Editing an antibody Fv against a bacterial cytotoxin

The target was a bacterial cytotoxin, or possibly one domain of it: MYKLKVPNDIAELIRNMHPYLKKKVRASLQTILSDPYSGKALKDELADLRSFRVGRFRVIYRISDQKLIEIVAIGPRENIYEETFRLLKRK

The starting binder was an antibody Fv: VH: EVQLVESGAEVKKPGSSVKVSCKASGGTFSGYYYSWVRQAPGQGLEWMGRIYTGSGITRYAQKFQGRVTITADESTSTAYMELSSLRSEDTAVYYCARNTESDGFDPFFYWGQGTTVTVSS VL: QSALTQPASVSGSLGQSVTISCTGTSSDDADLIIYSWYQQHPGKAPNLMIYDDDRASGVSNRFSGSKSGNTASLTISGLQAEDEADYYCSSFLLFDDPVFGGGTKLTVL

Folding the sequences together gives this model.
């Protein structure tokens, strides 16, 4: 099946979340693994990414041809798309 | 190649403390998980805790909560583990280990050579 | 902080195959659990062999890892004398601390 890849800084972010949000993120990752296309496809410069809603937060991820799901960013809805764009340009 | 070199063996009395160092070389120090894992004579591996060098935030196994302190010094690329109120049961080899950036959480990819700590009365 | 159960020992003859099991407690997170395997020779630090089903760099293709439910398996084919060592599994849990199994002593006959 699909494999999950979570970079160190995102792993640390998740580990330090408030327990209620952390539980929702856990459920969201399980849903994404079982149904990778359940997140909304993003547009324009983020077109290869998807966004999964977790309350006021979004989980941004990429699906690769080798059944790999890479978590790209997690953050508040208001900032996450701009933050994701900046992260991609640095890499 | 990444290398982790630990400080030398220690002999301690019950009730004292020990501080073991783990100097990293061959790569970037910041942005990794550095864990401490111990192994008592003839026993298995036991995770004690970790520090994320990107933020300095620590997490300790419940068994060691209140006795262990893990720190890092960015300027010397060195992680430290201090264990207080030592008992004879703390006699063990203490390893530091680091993960990789890209392959998830807490895989112990790089290991120090181990530091033998002997607690005797 | 799930316990991981391994057999205390396994043995096999030169050139044959052995499988070492590692069983966690059942969990709703089964799909999120990643297991790794470490080899430890006497007096030496552990050495990562398998992460999930991938071999660490420089590890022989005689070593392979698999998972079914809450049980991970390490298979060593073409047993050689130097494979005689202790083997530890650990579980990777994004939402919990890492856990080691009790270890398995492999004897090569």
């Amino acid at each position: 099946m699909y494999k999950l890849k979570v970079p160190n800084d995102i792993a640390e972010l998740i580990r330090n979340m408030h327990p209620y949000l952390k539980k929702k993120v856990r459920a969201s990752l399980q849903t994404i693994l079982s149904d990778p296309y359940s997140g909304k496809a993003l547009k324009d410069e983020l077109a290869d990414l998807r966004s999964f809603r977790v309350g006021r937060f979004r989980v941004i991820y990429r699906i690769s041809d080798q059944k790999l799901i890479e978590i790209v960013a997690i953050g508040p809805r208001e900032n996450i798309y701009e933050e994701t764009f900046r992260l991609l340009k640095r890499k | 190649e990444v290398q982790l070199v630990e400080s030398g063996a220690e002999v301690k009395k019950p009730g004292s403390s020990v501080k073991v160092s783990c100097k990293a070389s061959g790569g970037t120090f910041s942005g990794y998980y550095y864990s401490w894992v111990r192994q008592a004579p003839g026993q298995g591996l036991e995770w004690m805790g970790r520090i994320y060098t990107g933020s300095g935030i620590t997490r300790y196994a419940q068994k060691f909560q209140g006795r262990v302190t893990i720190t890092a010094d960015e300027s010397t690329s060195t992680a430290y583990m201090e264990l207080s109120s030592l008992r004879s049961e703390d006699t063990a080899v203490y390893y530091c280990a680091r993960n990789t950036e890209s392959d998830g959480f807490d895989p112990f990819f790089y290991w120090g050579q181990g530091t033998t700590v002997t607690v005797s009365s | 902080q799930s316990a991981l159960t391994q057999p205390a020992s396994v043995s096999g003859s030169l050139g044959q195959s052995v499988t070492i099991s590692c069983t966690g407690t059942s969990s709703d997170d089964a799909d999120l659990i990643i297991y790794s395997w470490y080899q430890q020779h006497p007096g030496k630090a552990p050495n990562l062999m398998i992460y999930d089903d991938d071999r660490a760099s420089g590890v022989s293709n005689r070593f392979s890892g698999s998972k079914s439910g809450n049980t991970a398996s390490l298979t060593i084919s073409g047993l050689q004398a130097e494979d005689e060592a202790d083997y530890y599994c650990s579980s990777f849990l994004l939402f919990d601390d890492p856990v080691f199994g009790g270890g398995t002593k492999l004897t090569v006959l």

The site was mostly helical, running from N8 to N16 and from K22 to S34, with a strand and loop from K3 to P7 alongside. Target residues appear without a prefix, while H: and L: mark the binder's heavy and light chains, each numbered sequentially. All structures and binding outcomes were computed, and none was measured. Each mutant was made from the baseline, the best design up to that point, and compared with it.

The first mutant was H:Y33D + H:S102G + L:Y35F. H:Y33, in CDR-H1, lay against N8 and hydrogen-bonded to E12 and R15; H:S102, in CDR-H3, grazed K5; and L:Y35 had no lasting contact. Given these edits, the model expected improved binding, and the mutant became the baseline. H:D33 formed a salt bridge with R15 despite the nearby negative charge of E12, while H:S55 gained a hydrogen bond to E12 and H:F105 met L4. The salt bridge may have helped, as may the flexibility of glycine.

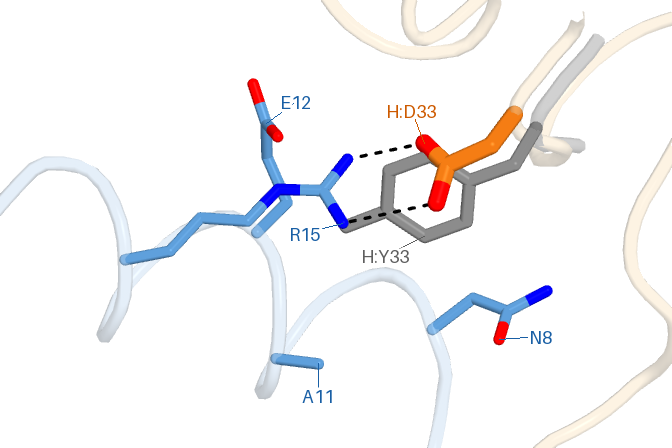
H:Y33D is shown with N8, A11, E12 and R15, with the old side chain gray, the new one orange and target residues blue. Only one of the repeated predictions is pictured each time, with dashes for its possible hydrogen bonds; the text follows the consensus of the predictions, so the two can differ.

In H:N99E + H:G102A + L:L94I, both original CDR-H3 residues brushed N8, and the backbone of L:L94, in CDR-L3, hydrogen-bonded to R26. The prediction was that binding went sharply down. The mutant could not be placed reliably on the target, so the cause remained open.

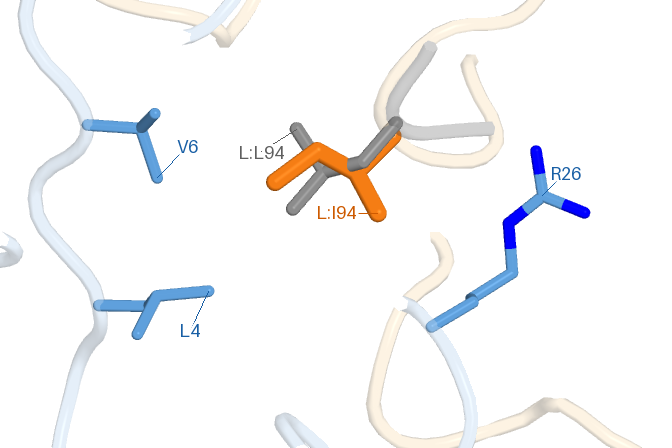
L:L94I is shown with L4, V6 and R26.

H:I57T + L:D53Q changed a CDR-H2 residue resting on N16 and a CDR-L2 aspartate paired with K3. With these edits, predicted engagement was roughly preserved. H:T57 hydrogen-bonded to E12 as H:S55 let go of it, and the L:D53 salt bridge vanished. One hydroxyl apparently stood in for another, and the bridge seemed dispensable.

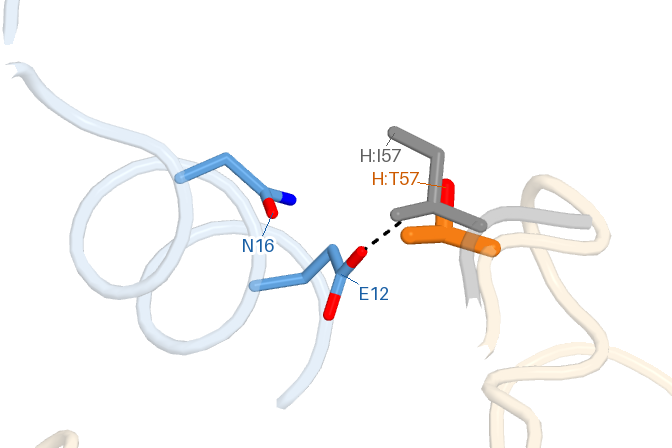
H:I57T is shown with E12 and N16.

Next came H:R50K + L:D29N + L:D96Q. H:R50, in CDR-H2, lay against R15 despite their like charges; L:D29, in CDR-L1, skimmed R26 and Q30; and L:D96, in CDR-L3, formed salt bridges with K22 and R26. The edits left the modelled hold far looser, with no dependable pose. Removing acids beside K22 and R26 was a plausible cause.

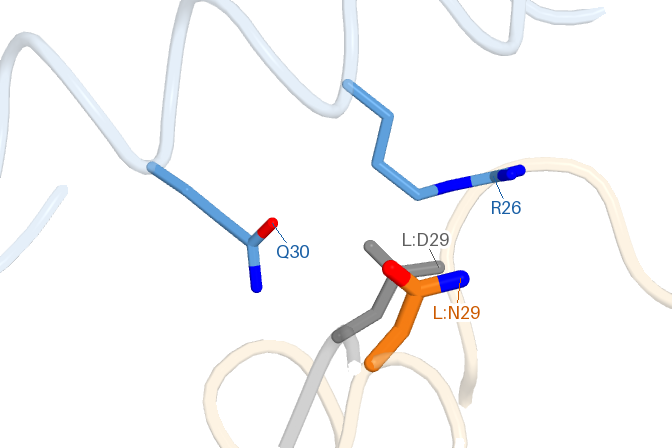
L:D29N is laid onto the earlier design's pose beside R26 and Q30.

H:D103S + L:D52S removed two acids, the first without a stable partner and the second paired with K3. This mutant was predicted to be affinity-enhancing and became the baseline. H:S103 lightly touched V6 and N8, L:S52 lost contact, and H:Y52 gained packing and a hydrogen bond with D9. A small neutral residue in CDR-H3 may have let the heavy chain settle better, though the two edits were not separated.

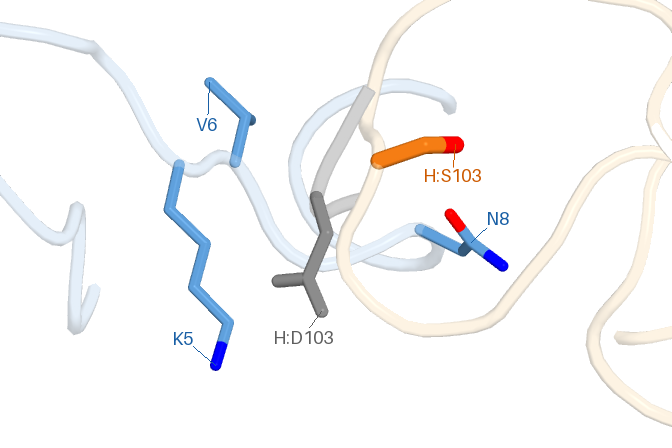
H:D103S is shown with K5, V6 and N8.

H:R50Q + H:T100L altered the arginine lying on R15 and a CDR-H3 threonine whose backbone bonded to N8. The computed interface was far worse than the baseline's. H:L100 kept the backbone bond, but H:Q50 scarcely reached R15. Although H:G104 gained a bond to R15, those from H:Y52 to D9 and L:F95 to K22 disappeared, suggesting a disturbance across both chains.

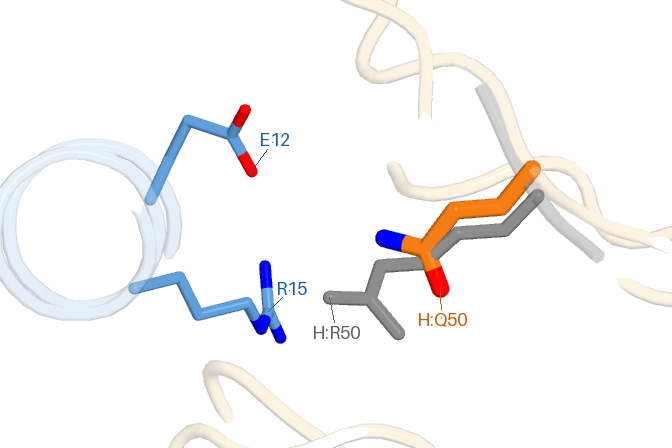
H:R50Q is shown with E12 and R15.

In H:G102Y + H:S103T + L:A30G, the old heavy-chain residues skirted the stretch from K5 to N8, and L:A30 grazed Q30. The model expected essentially unaltered binding, and the baseline stayed. H:Y102 leaned on K5, while H:T103 touched A11 and made backbone hydrogen bonds to V6 and N8. The contacts did not explain why these additions brought no gain.

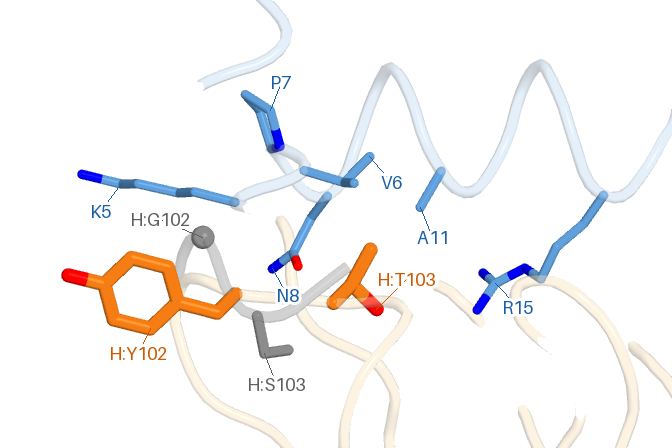
H:G102Y + H:S103T is shown with K5, V6, P7, N8, A11 and R15.

H:D33T + H:Y52F + L:F95N followed. H:D33 paired with R15; H:Y52, in CDR-H2, covered N8, D9 and E12 and hydrogen-bonded to D9; and L:F95 nestled among V6, A11, I14, R15 and L29. Predicted binding fell steeply. The pose shifted, the H:D33 salt bridge went, H:F52 packed without hydrogen bonds, and L:N95 lost contact. Asparagine probably suited that largely nonpolar patch poorly, but all three edits removed interactions.

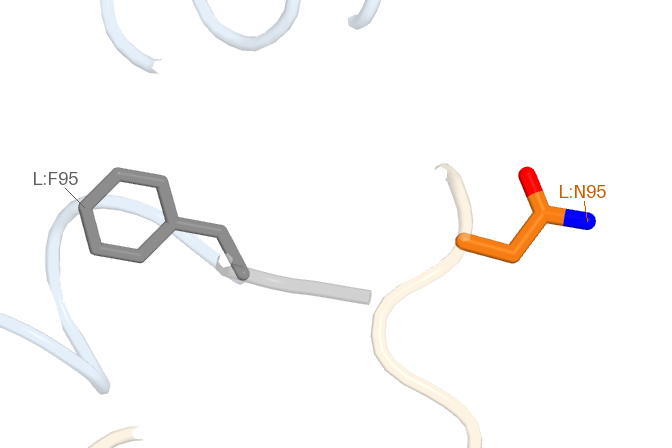
L:F95N is shown with the old binder laid onto the new pose.

Before H:R50K + H:G104V + L:L94D, the arginine rested on R15, the CDR-H3 glycine brushed V6, N8 and A11, and the leucine's backbone bonded to R26. Taking on these edits was predicted to impair engagement. H:V104 packed against the glycine's neighbours and L:D94 paired with K22, but the pose moved, breaking the links from H:G31 to N8 and H:D33 to R15. The new contacts apparently came at the expense of more useful ones.

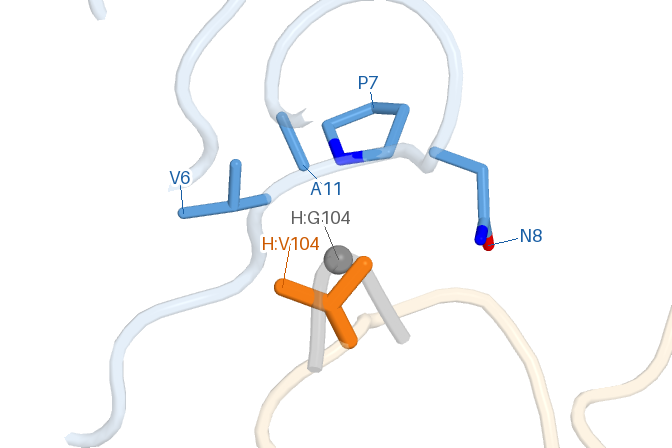
H:G104V is shown with V6, P7, N8 and A11.

H:P107I + L:A30P + L:L94A involved a CDR-H3 proline without stable contact, a CDR-L1 alanine grazing Q30, and the leucine bonded to R26. The edits left the predicted hold tighter and were carried into the baseline. The edited positions kept their contact pattern, but L:D31 gained a backbone hydrogen bond to Q30 and L:L32 reached L29. Proline may have steadied CDR-L1 in a useful shape, although either companion edit could have contributed.

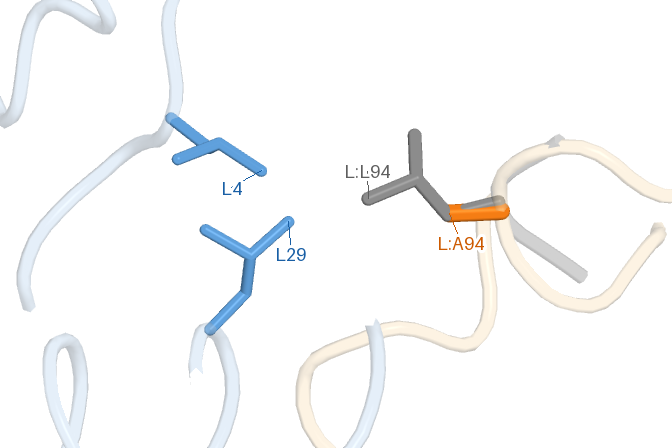
L:L94A is shown with L4 and L29.

H:R50H + H:Y52D replaced the arginine against R15 and the tyrosine spanning N8, D9 and E12. The model classed the pair as affinity-lowering. H:H50 still touched R15 and bonded to E12, but H:S55 lost its bond to E12, and H:D52 met only that glutamate. Exchanging a broad ring for an acid beside another acid probably cost packing and added repulsion.

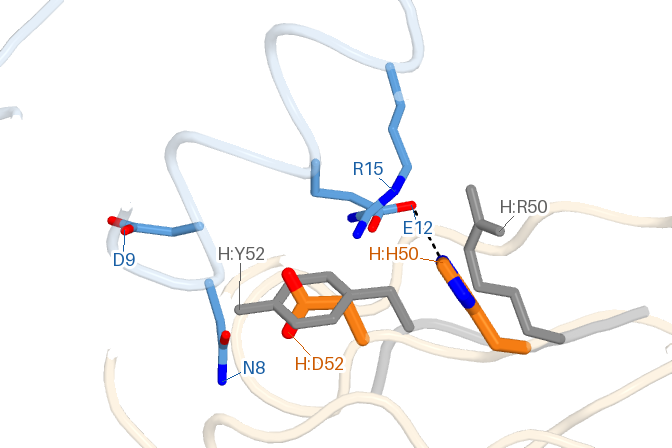
H:R50H + H:Y52D is shown with N8, D9, E12 and R15.

In H:F105V + L:D29S, the CDR-H3 phenylalanine had rested on V6 and the aspartate on Q30. The computed interface was poorer than the baseline's. H:V105 merely brushed R15, and L:S29 lay against R26 instead. The smaller side chains seemingly could not reach the former partners.

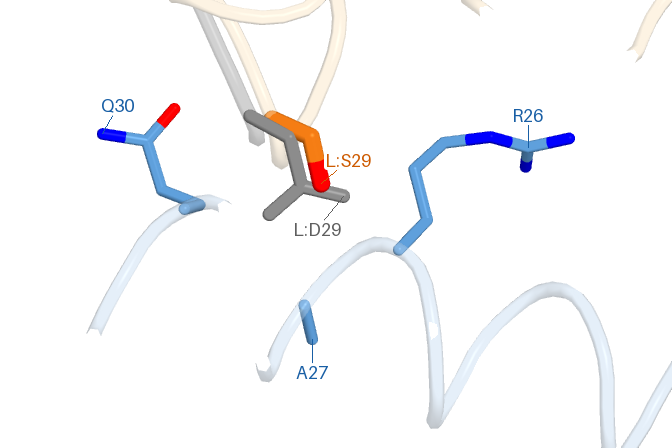
L:D29S is shown with R26, A27 and Q30.

H:D33P + H:R50L changed two partners of R15, one salt-bridged and one packed against it. Given this pair, the model expected greatly diminished binding. Neither new residue kept contact, and although H:R59 moved against R15, the bonds from H:G31 to N8 and H:Y52 to D9 were lost. Besides removing a charge pair, proline may have distorted CDR-H1.

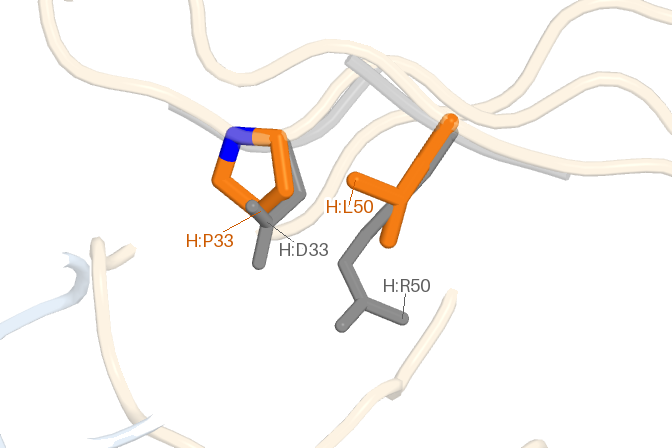
H:D33P + H:R50L is shown with the old binder laid onto the new pose.

The next mutant was H:G104L + L:L32I + L:L93R. The backbone of H:G104 now bonded to V6 and N8, L:L32 lay across R26, L29 and Q30, and L:L93 leaned on R26. The computed call was a large drop in binding, and no trustworthy pose emerged. Crowding at the glycine or a positive charge facing R26 could have been responsible.

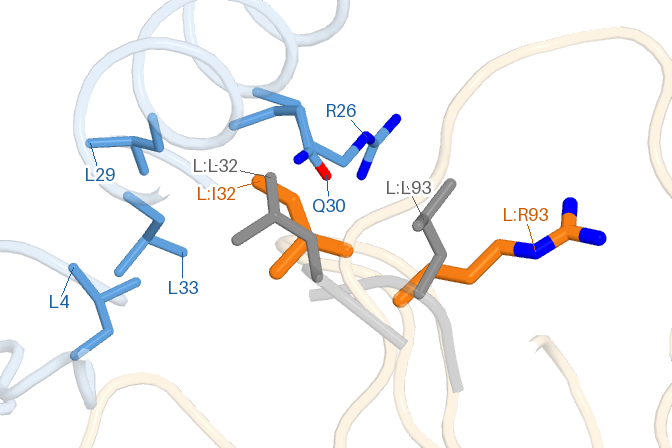
L:L32I + L:L93R is laid onto the earlier design's pose beside L4, R26, L29, Q30 and L33.

H:G102Y + H:S103T revisited the two residues that lightly touched the stretch from K5 to N8. Engagement was predicted to be about preserved, and the pair was not kept. H:Y102 covered K5 and P7 and made a backbone bond with V6, while H:T103 remained marginal. The loss of the H:S55 bond to E12 may have offset the gains.

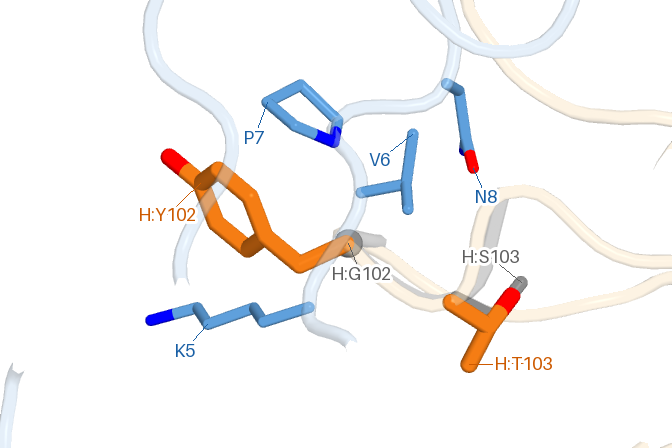
H:G102Y + H:S103T is shown with K5, V6, P7 and N8.

H:Y52H + L:D96R exchanged the tyrosine bonded to D9 and the aspartate bridging K22 and R26. This left the modelled hold much looser, and the binder's placement uncertain. Reversing the charge opposite two basic residues was a likely cause, possibly compounded by losing the tyrosine.

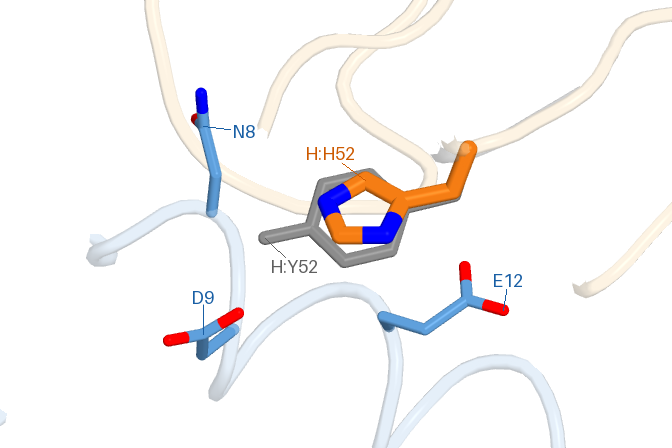
H:Y52H is laid onto the earlier design's pose beside N8, D9 and E12.

In H:G102Y + L:D53N, the glycine had skimmed K5 through N8 and the aspartate had paired with K3. The mutant was predicted to be roughly affinity-preserving, leaving the baseline in place. H:Y102 rested on K5, L:N53 lost contact, and H:S55 released E12. L:D54, which also paired with K3 in the baseline, may have made its neighbour redundant.

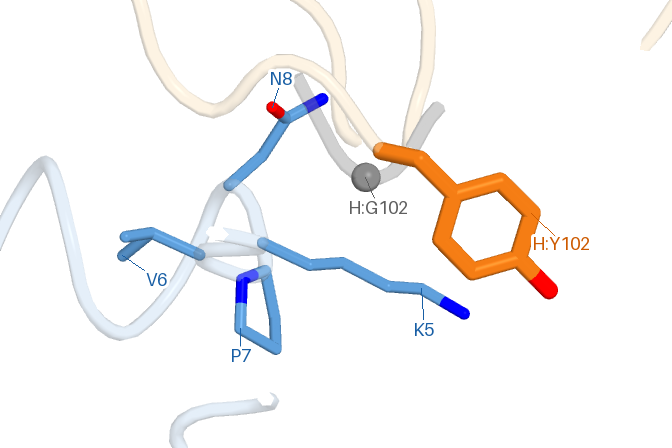
H:G102Y is shown with K5, V6, P7 and N8.

H:Y52H + L:D29N + L:A94W altered the tyrosine over N8, D9 and E12, the aspartate on Q30, and the alanine whose backbone bonded to R26. The predicted interface was worse than the baseline's. H:H52 only grazed N8, L:N29 turned to R26, and L:W94 added packing on L4 and V6. H:T100 and H:G104 lost their backbone bonds to the target, perhaps because the bulky tryptophan displaced CDR-H3.

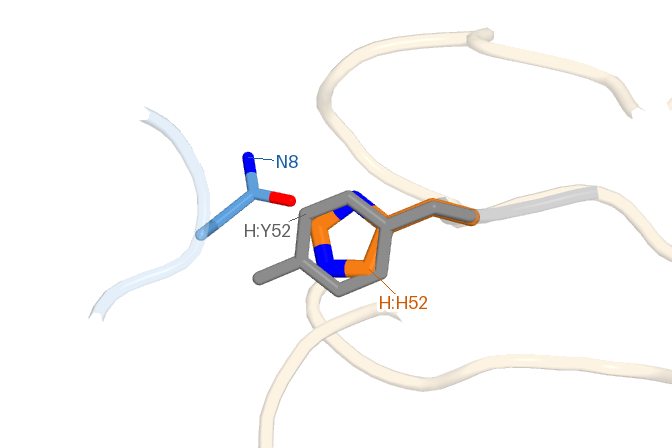
H:Y52H is shown near N8, with the old binder laid onto the new pose.

The best design overall was the tenth mutant, predicted to bind far better than the start. It carried H:Y33D + H:S102G + H:D103S + H:P107I + L:A30P + L:Y35F + L:D52S + L:L94A.

Its sequence was: VH: EVQLVESGAEVKKPGSSVKVSCKASGGTFSGYDYSWVRQAPGQGLEWMGRIYTGSGITRYAQKFQGRVTITADESTSTAYMELSSLRSEDTAVYYCARNTEGSGFDIFFYWGQGTTVTVSS VL: QSALTQPASVSGSLGQSVTISCTGTSSDDPDLIIFSWYQQHPGKAPNLMIYSDDRASGVSNRFSGSKSGNTASLTISGLQAEDEADYYCSSFLAFDDPVFGGGTKLTVL

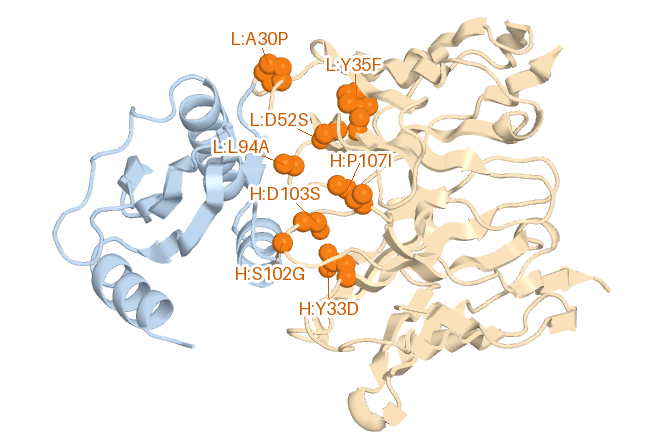
The final complex is shown with the target pale blue, the binder pale orange and side chains that differ from the start as orange spheres.

Because edits always came in groups, preferences at single positions remained inferences. The predictions favored acids facing the target's basic residues, with H:D33 and H:D106 at R15 and L:D96 between K22 and R26. They favored a hydroxyl-bearing ring, H:Y52, over N8, D9 and E12, and nonpolar side chains for packing: L:F95 on the patch around I14 and L29, H:F105 on V6, and L:L32 and L:L93 against R26. Backbone hydrogen bonds from H:G31, H:T100 and H:G104 held N8, while L:D29 and L:D31 met Q30. H:R50 appeared worth keeping despite its charge, since every mutant lacking it fared worse.

The predictions tolerated tyrosine in place of H:G102 and the loss of L:D52 or L:D53 near K3. They disfavored designs that put positive charge opposite K22 and R26, shrank the contacting aromatic residues, or enlarged H:G104, and added contacts brought no predicted benefit when the established bonds to N8 were lost.